Researcher: The target is the DUF7683 domain-containing protein from Bacteroidota, and the starting binder is a nanobody.
Target sequence: METEVQRLISWFDKETDSLISEYNIEVLISLDELKTIFDPYPDDPLMYMVYDISPEIGVSLNKYFPFSFDFEKYSYQLDCFTAGT
Starting nanobody, the first parent sequence: QVKLQESGGGLVQPGGSLRLSCASSVPISSFNVMGWYRQAPGKQRELVAGILVIGRTIYADSVKGRFTISRDDAKNTVFLQMNSLTTEDTAVYYCNAQSVSPEGVSDYWGQGTQVTVSS

The predicted pose of the binder on its target:
């Protein structure tokens, strides 16, 4: 059950580790669709942990929504936070 | 600079229809996602419908089967066809557009158009 969570892509400069930006994808892709792409760990069935986005995963995400990746400059993660109490 | 202008709101009886338009001052092919949000008095703003530049559409569960989002790139306009309206659809409807690049995200909003469903 994924009540009141918001999922987003975060990306970081590979040289400085500084956060560049975040993009909320909650309305763009469902948890079930994310599970087919990321194949989550058995102990994380709701995907609350952070998952690295590889170039392969990036291609799969782009089937659901456009996103311009630059894996030469940036590292990307799928992240999750609780939006309510 | 990007400007979004909504039109087509108004007063309609339950069971009626309205068509909202959102005209953009720039080509809508430049946005990754365009869509409609609504906010009723005392409620949080919520997604109604979205359309991606790749053509995929997204709908809130409460409007599926009743509302249809579409785009006309030649007119730089996104439309929301709203059928079978109920009083629960009464809200201000906002057009939204997002651009995403490796350097960041830009978000654009219209001024809103009132939709009132009342007998």
């Amino acid at each position: 059950m994924e009540t009141e969570v918001q999922r987003l892509i975060s990306w970081f400069d590979k040289e400085t580790d500084s956060l560049i930006s975040e993009y909320n994808i909650e309305v763009l892709i469902s948890l079930d669709e994310l599970k087919t792409i990321f194949d989550p760990y058995p102990d994380d069935p709701l995907m609350y942990m952070v998952y690295d986005i590889s170039p392969e995963i990036g291609v799969s995400l782009n089937k659901y929504f456009p996103f311009s990746f630059d894996f030469e400059k940036y590292s990307y993660q799928l992240d999750c936070f609780t939006a309510g109490t | 600079q990007v400007k979004l202008q909504e039109s087509g709101g108004g007063l309609v009886q339950p069971g009626g229809s309205l068509r909202l338009s959102c005209a953009s001052s720039v080509p809508i092919s430049s946005f990754n996602v365009m869509g409609w949000y609504r906010q009723a008095p005392g409620k949080q703003r919520e997604l109604v419908a979205g359309i991606l530049v790749i053509g995929r559409t997204i709908y809130a569960d409460s409007v599926k089967g009743r509302f249809t989002i579409s785009r006309d790139d030649a007119k730089n306009t996104v439309f929301l066809q709203m059928n079978s309206l109920t009083t629960e659809d009464t809200a201000v409807y906002y057009c939204n557009a997002q651009s995403v690049s490796p350097e960041g995200v830009s978000d654009y909003w219209g001024q809103g158009t009132q939709v009132t469903v009342s007998s």
The structures and binding effects discussed here are all computed from structural models; none has been measured.

Researcher: The first candidate carries one mutation, I to V at position 54, counting straight along the chain. It sits in CDR2 and trims a greasy side chain slightly. What happens?

Modeller: Predicted binding is unchanged, so I54 stays. In the parent sequence, I54 only grazes the target's N62, K63, Y64 and F65, and V54 keeps no lasting contact with any of them. Those light touches probably contribute little.

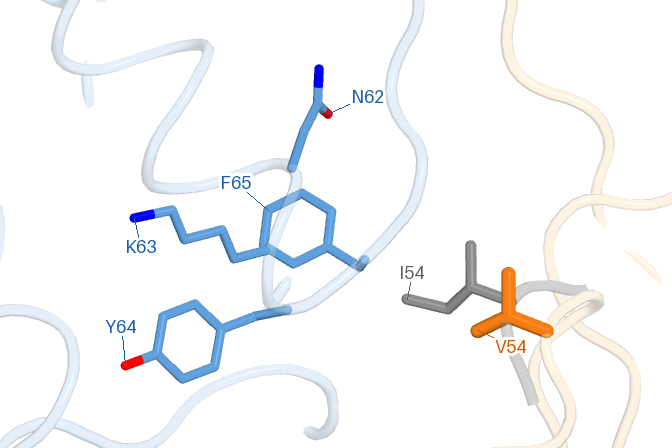
Close-up of I54V, with the old side chain in gray, the new one in orange and the target's N62, K63, Y64 and F65 in blue. These views use one predicted model apiece and draw its polar contacts as dashes; the discussion ignores those that don't recur across predictions.

Researcher: The next candidate has two mutations: N to L at position 32 in CDR1, and E to M at position 103 in CDR3. Both replace a polar or charged side chain with a greasy one. How does the pair do?

Modeller: Predicted binding is again unchanged, and neither mutation is kept. N32 rests against the target's P66; L32 does too, and adds Y23. At position 103, both E and M make only slight contact with the target's I20 and Y74. The extra contact with Y23 brings no visible gain, though with two mutations together a small gain and a small loss could cancel.

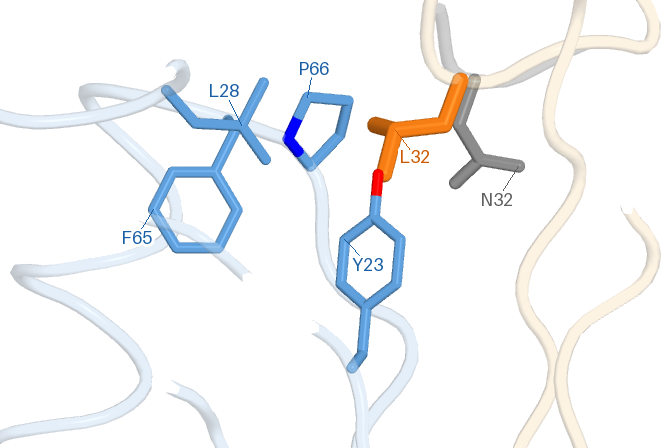
Close-up of N32L, showing the target's Y23, L28, F65 and P66.

Researcher: Now V to P at position 105, late in CDR3. Proline is also nonpolar, but it stiffens the backbone. Does the loop accept it?

Modeller: Predicted binding is reduced, and V105 stays. V105 sits against the target's Y23, whereas the model cannot place the proline version with confidence, so its contacts can't be compared. Proline's rigidity may disturb the loop, but that is an inference.

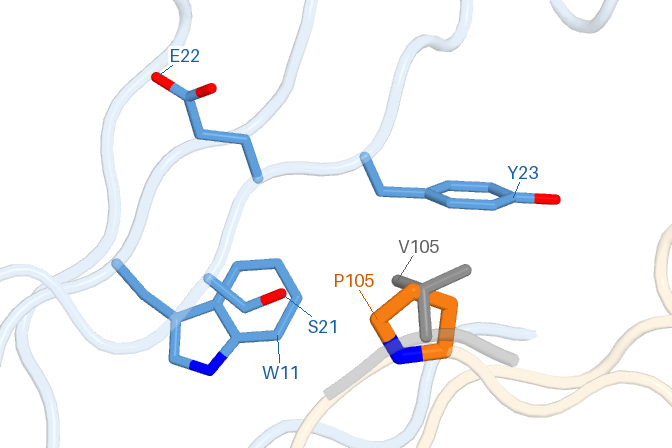
Close-up of V105P, showing the target's W11, S21, E22 and Y23.

Researcher: Back in CDR1, a candidate changes V to F at position 33, swapping a small greasy side chain for a large aromatic one. What does the added size do?

Modeller: It goes with improved predicted binding, so F33 joins the parent sequence. V33 just brushes the target's Y23 and L28, while F33 settles firmly against L28. The likely reason is that the larger nonpolar surface covers more of that greasy leucine.

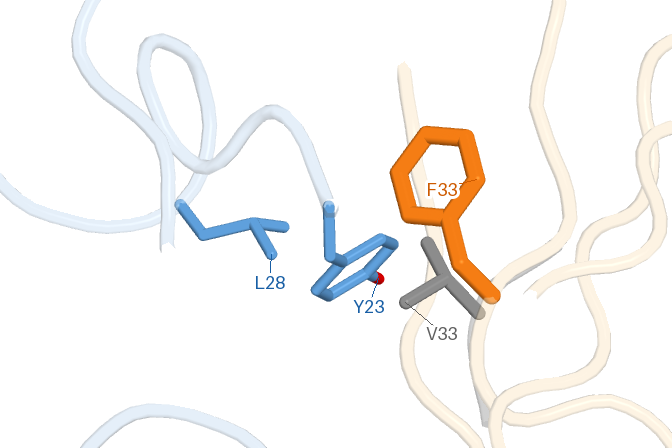
Close-up of V33F, showing the target's Y23 and L28.

Researcher: With F33 in place, two CDR3 mutations arrive together: Q to F at position 98 and V to Q at position 105. One polar side chain becomes greasy, and one greasy side chain becomes polar. And the outcome?

Modeller: Predicted binding is strongly reduced, and both mutations are dropped. In the parent sequence, Q98 hydrogen-bonds to the target's Y23 and V105 packs against that same tyrosine. Neither replacement has a trustworthy modelled placement. Both mutations alter the surroundings of Y23, so this candidate alone can't say which does the damage.

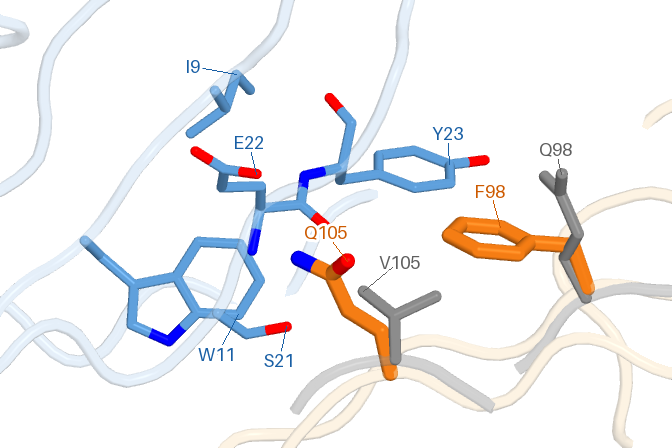
Close-up of Q98F and V105Q, with the variant laid onto the earlier design's pose and the target's I9, W11, S21, E22 and Y23 shown.

Researcher: Position 32 comes up again, this time N to H. Histidine is larger and has a ring, but is still polar. Does that matter?

Modeller: Predicted binding is unchanged, and N32 remains. Asparagine and histidine both lie against the target's P66. The simplest inference is that this contact isn't demanding about which of the two side chains makes it.

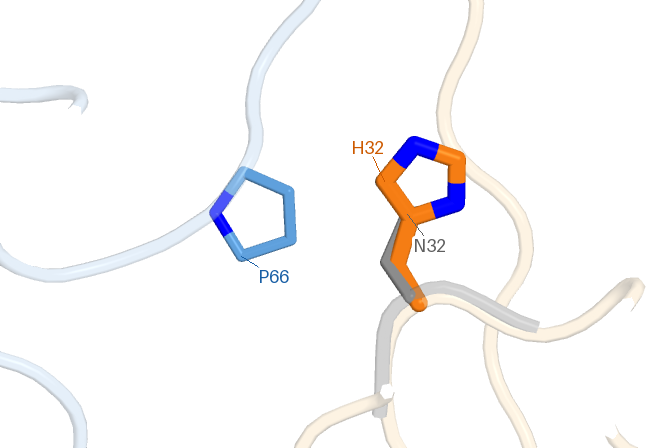
Close-up of N32H, showing the target's P66.

Researcher: Next is G to V at position 104 in CDR3, which puts a branched side chain where there was none. Is there room?

Modeller: Predicted binding is reduced, so G104 is retained. G104 lightly touches the target's W11 and S21, and V104 keeps only the touch on S21. Nearby, the binder's P102 loses its packing on the target's D70 and Y74. Valine's added bulk probably shifts the loop away from a good fit.

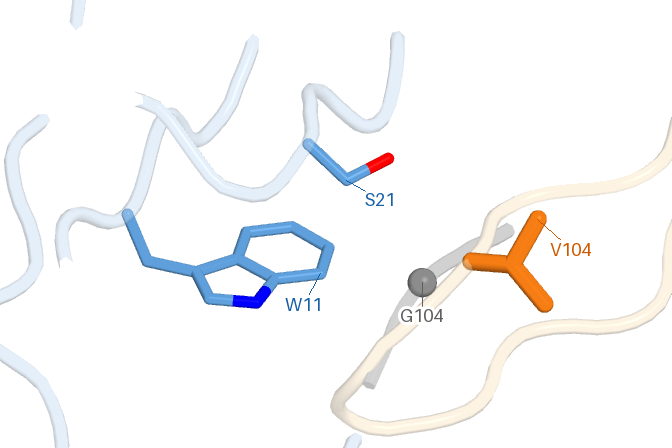
Close-up of G104V, showing the target's W11 and S21.

Researcher: The new F33 is now tested with F to Y, which keeps the ring and adds a hydroxyl group. Is the extra polar group useful?

Modeller: Predicted binding is unchanged, and the parent sequence keeps F33. Either ring packs against the target's L28, and no new hydrogen bond appears. It seems the aromatic ring matters here and the hydroxyl adds nothing noticeable.

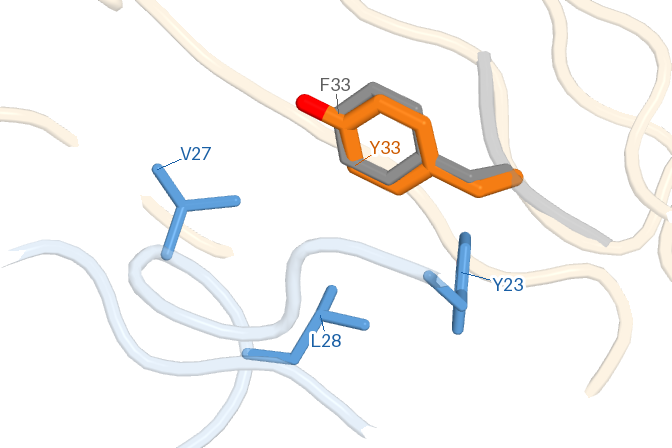
Close-up of F33Y, showing the target's Y23, V27 and L28.

Researcher: Another double candidate: T to E at position 57 in CDR2, and S to T at position 101 in CDR3. The first adds a negative charge, the second a single methyl group. What do they do together?

Modeller: Together they give improved predicted binding, and both E57 and T101 enter the parent sequence. The contacts don't explain why. Position 57 has no lasting contact with the target before or after, and position 101 lightly touches the target's W11 and S68 in both versions. Credit belongs to the pair, since neither mutation is modelled alone.

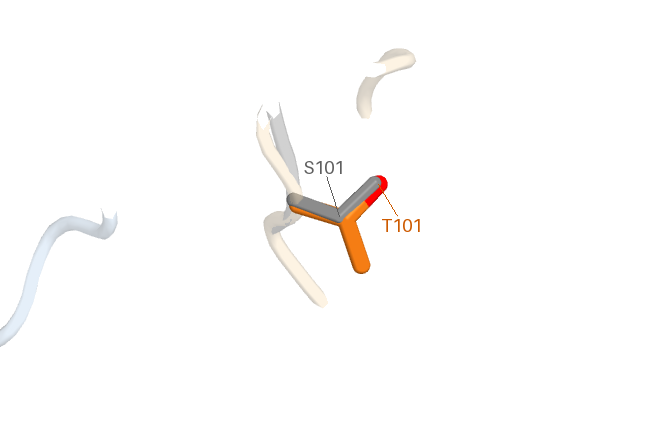
Close-up of S101T, where no target residue is close enough to be drawn.

Researcher: Now Q to F at position 98 returns by itself, with V105 left alone. How does it fare?

Modeller: Predicted binding is strongly reduced, and Q98 stays. This isolates the mutation: Q98F is enough to cause a large predicted loss without any change at 105. Q98 hydrogen-bonds to the target's Y23, and phenylalanine's side chain has no polar group to replace that bond. The phenylalanine version has no reliable placement, so the lost bond is a likely reason rather than an observed one.

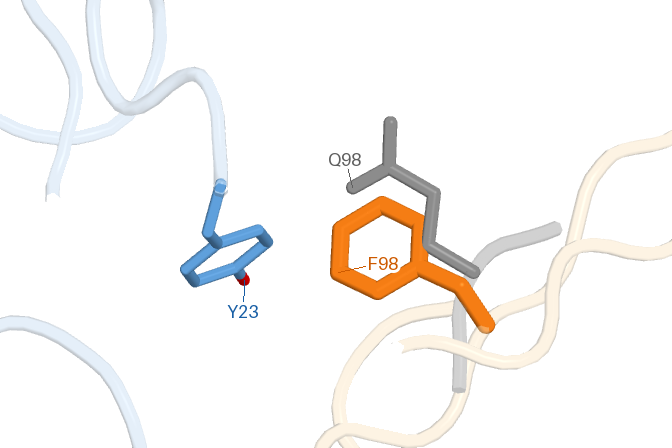
Close-up of Q98F, showing the target's Y23.

Researcher: At position 32, a candidate changes N to D. The size barely changes, but a negative charge appears. Is there an effect?

Modeller: Yes, predicted binding is improved, and D32 is carried forward. The contact itself looks the same, with N32 and D32 each resting on the target's P66. The charge is the obvious difference, but no listed contact shows how it would help, so the gain remains unexplained.

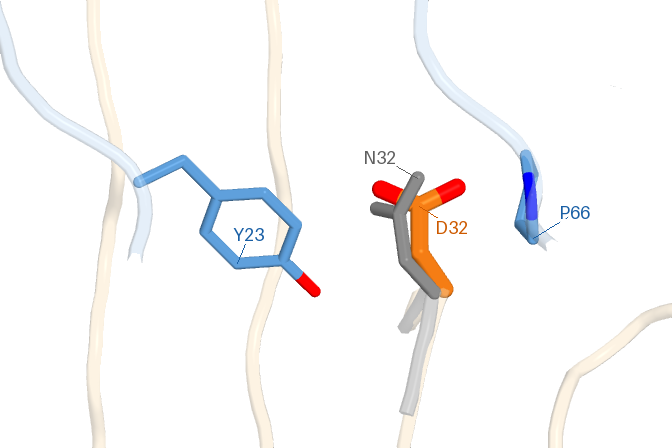
Close-up of N32D, showing the target's Y23 and P66.

Researcher: Two subtle mutations come next: I to L at position 54 in CDR2, and V to L at position 100 in CDR3. All the side chains involved are greasy. Does such a mild pair register?

Modeller: Very much so: predicted binding is strongly reduced, and both are rejected. L100 still packs on the target's Y23 and F67, and its backbone even gains a hydrogen bond to S68. L54 loses the light touches that I54 has with Y64, F65 and P66. Those changes don't account for so large a drop, and the two mutations can't be separated.

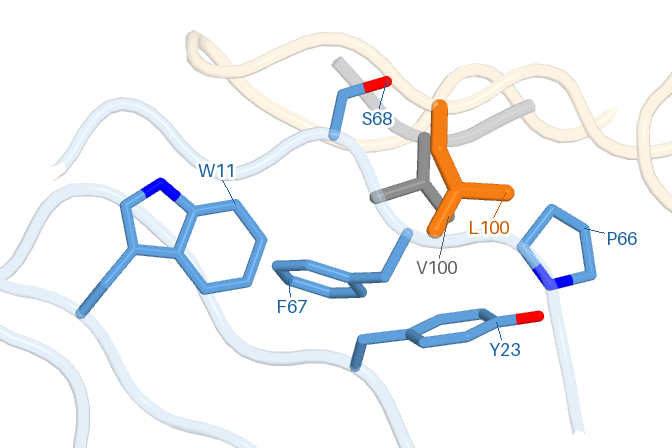
Close-up of V100L, showing the target's W11, Y23, P66, F67 and S68.

Researcher: Another CDR2 pair: L to R at position 52 and I to V at position 58. One brings in a positive charge, the other trims a greasy side chain. What is the result?

Modeller: Predicted binding is strongly reduced, so L52 and I58 stay. L52 packs on the target's F65 and P66, and I58 on its L28. Neither replacement can be placed confidently. A charged arginine is a poor match for the greasy surface L52 covers, which may be part of the reason, but the pair doesn't reveal each mutation's share.

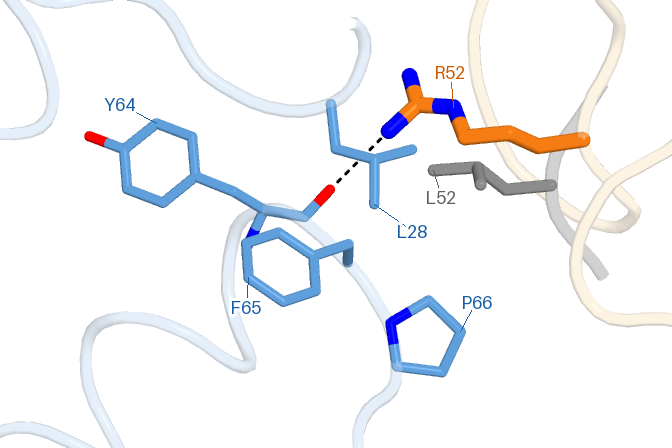
Close-up of L52R, showing the target's L28, Y64, F65 and P66.

Researcher: With aspartate now at position 32, D to L removes the charge and adds greasy bulk. Does the candidate hold up?

Modeller: Predicted binding is unchanged, and D32 remains. L32 keeps the contact with the target's P66 and picks up Y23, while the neighbouring L52 gives up its own packing on P66. Gain and loss may offset each other. Since an uncharged leucine does as well here, a negative charge is not strictly required.

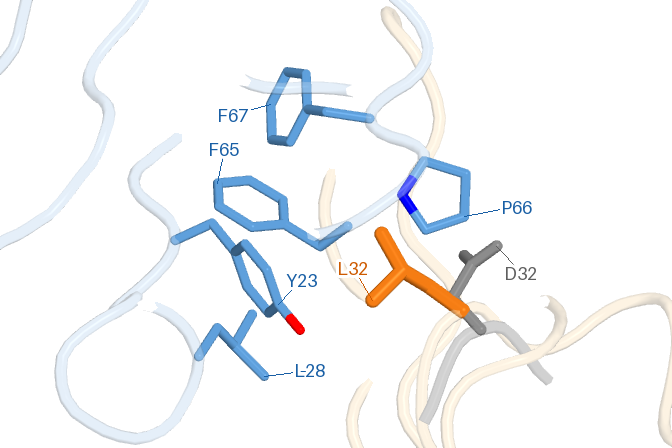
Close-up of D32L, showing the target's Y23, L28, F65, P66 and F67.

Researcher: Position 52 is now changed alone, L to I. The two side chains have the same atoms, branched differently. Can that matter?

Modeller: It does: predicted binding is reduced, and L52 is kept. Oddly, I52 holds the target's F65 and P66 and also reaches L28, so counting contacts would suggest the opposite. Leucine's shape may simply suit this spot better, but the contacts don't demonstrate it.

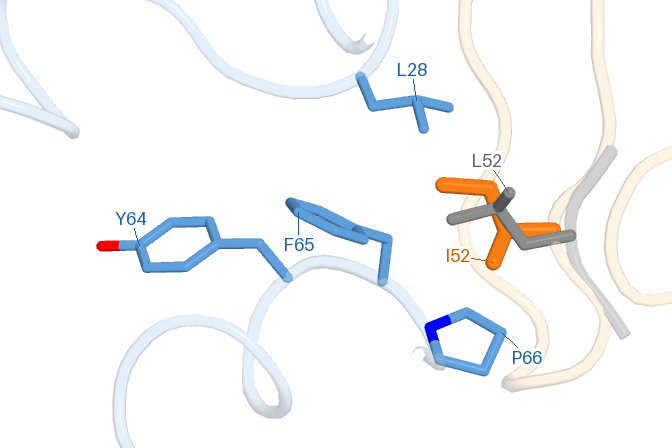
Close-up of L52I, showing the target's L28, Y64, F65 and P66.

Researcher: A bolder pair: D to E at position 32, which lengthens the acid, and L to W at position 52, which adds a large aromatic ring. What follows?

Modeller: Predicted binding is strongly reduced, and neither is adopted. W52 leaves the target's F65 and P66 for V27 and L28, and E32 merely skims Y23 instead of resting on P66. The binder's F33 loses L28 and its L47 loses V27. The side chain of R56 trades a hydrogen bond to the backbone of Y64 for one to V27. I54 gains L28 and I58 gains V27, without rescuing the result. Tryptophan's bulk probably helps force this rearrangement, though E32 changes at the same time.

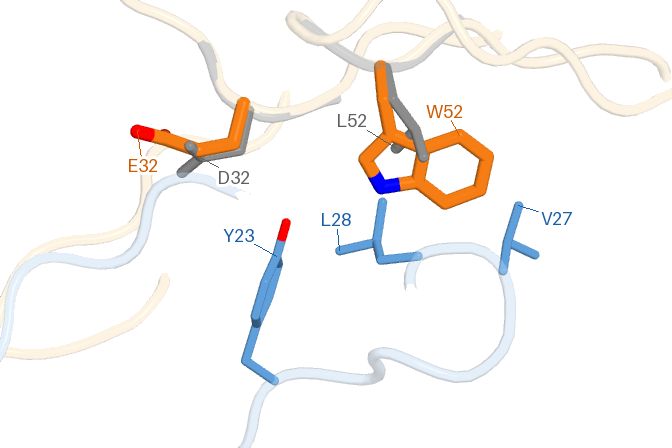
Close-up of L52W and D32E, with the old binder laid onto the new pose and the target's Y23, V27 and L28 shown.

Researcher: And I to W at position 58, another large ring in CDR2, on its own?

Modeller: Predicted binding is reduced, so I58 stays. W58 packs on the target's V27 rather than L28. L52 gains contact with L28, and R56 gains a salt bridge with the target's E33, yet the candidate still falls short. The ring is probably too large to sit where isoleucine does.

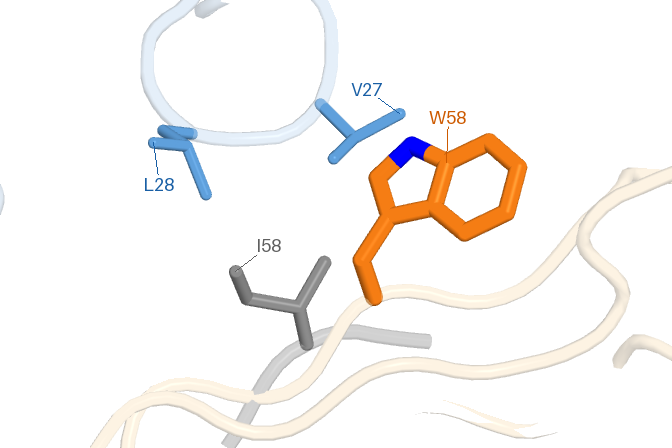
Close-up of I58W, showing the target's V27 and L28.

Researcher: Which sequence comes out best overall?

Modeller: The parent sequence carrying N32D, V33F, T57E and S101T. Its predicted binding is greatly improved over the starting nanobody, and its modelled interface is held with moderate confidence.
Best predicted design: QVKLQESGGGLVQPGGSLRLSCASSVPISSFDFMGWYRQAPGKQRELVAGILVIGREIYADSVKGRFTISRDDAKNTVFLQMNSLTTEDTAVYYCNAQSVTPEGVSDYWGQGTQVTVSS

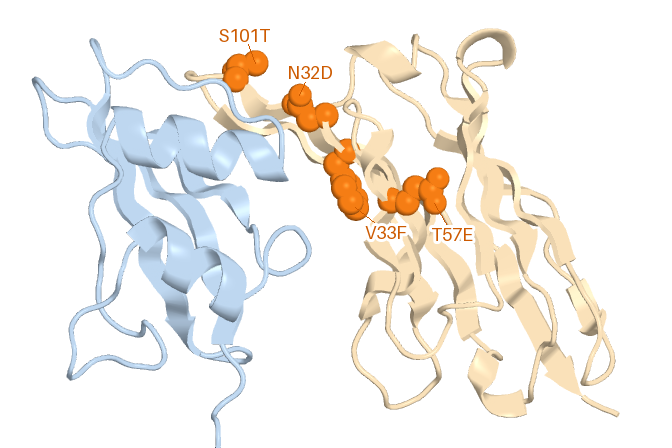
The whole final complex, with the target in pale blue, the binder in pale orange and the side chains that differ from the start as orange spheres.

Researcher: So what does this target want from a binder?

Modeller: The predictions favor greasy side chains of the right size against a mostly greasy patch. In CDR1, position 33 favors an aromatic ring over valine, to cover the target's L28; F and Y do equally well. Position 32, beside P66, is forgiving: N, H and D all rest there, D is predicted to be better than N, and L matches D.

In CDR2, leucine at position 52 is favored against F65 and P66. Isoleucine is worse alone, and the candidates with arginine or tryptophan there do much worse, each alongside a second mutation. Position 58 favors isoleucine on L28 over tryptophan; valine there is tested only beside L52R, so its effect is open. R56 hydrogen-bonds through its side chain to the backbone of L28 and Y64, and is worth keeping, though no candidate changes it.

In CDR3, keep a polar glutamine at position 98 to bond with Y23, and avoid phenylalanine. Keep valine at position 105, also on Y23, and avoid proline; glutamine there is tested only with Q98F. Glycine at position 104 is favored over valine, which seems to disturb P102, whose backbone hydrogen-bonds to W11 while its side chain packs on S68, D70 and Y74. V100 covers Y23 and F67, and leucine there is suspect but never tested alone.

Finally, extra contacts are a weak guide. L52I and I58W both gain some and are still predicted to bind less well, while T57E with S101T improves the prediction without any new ones.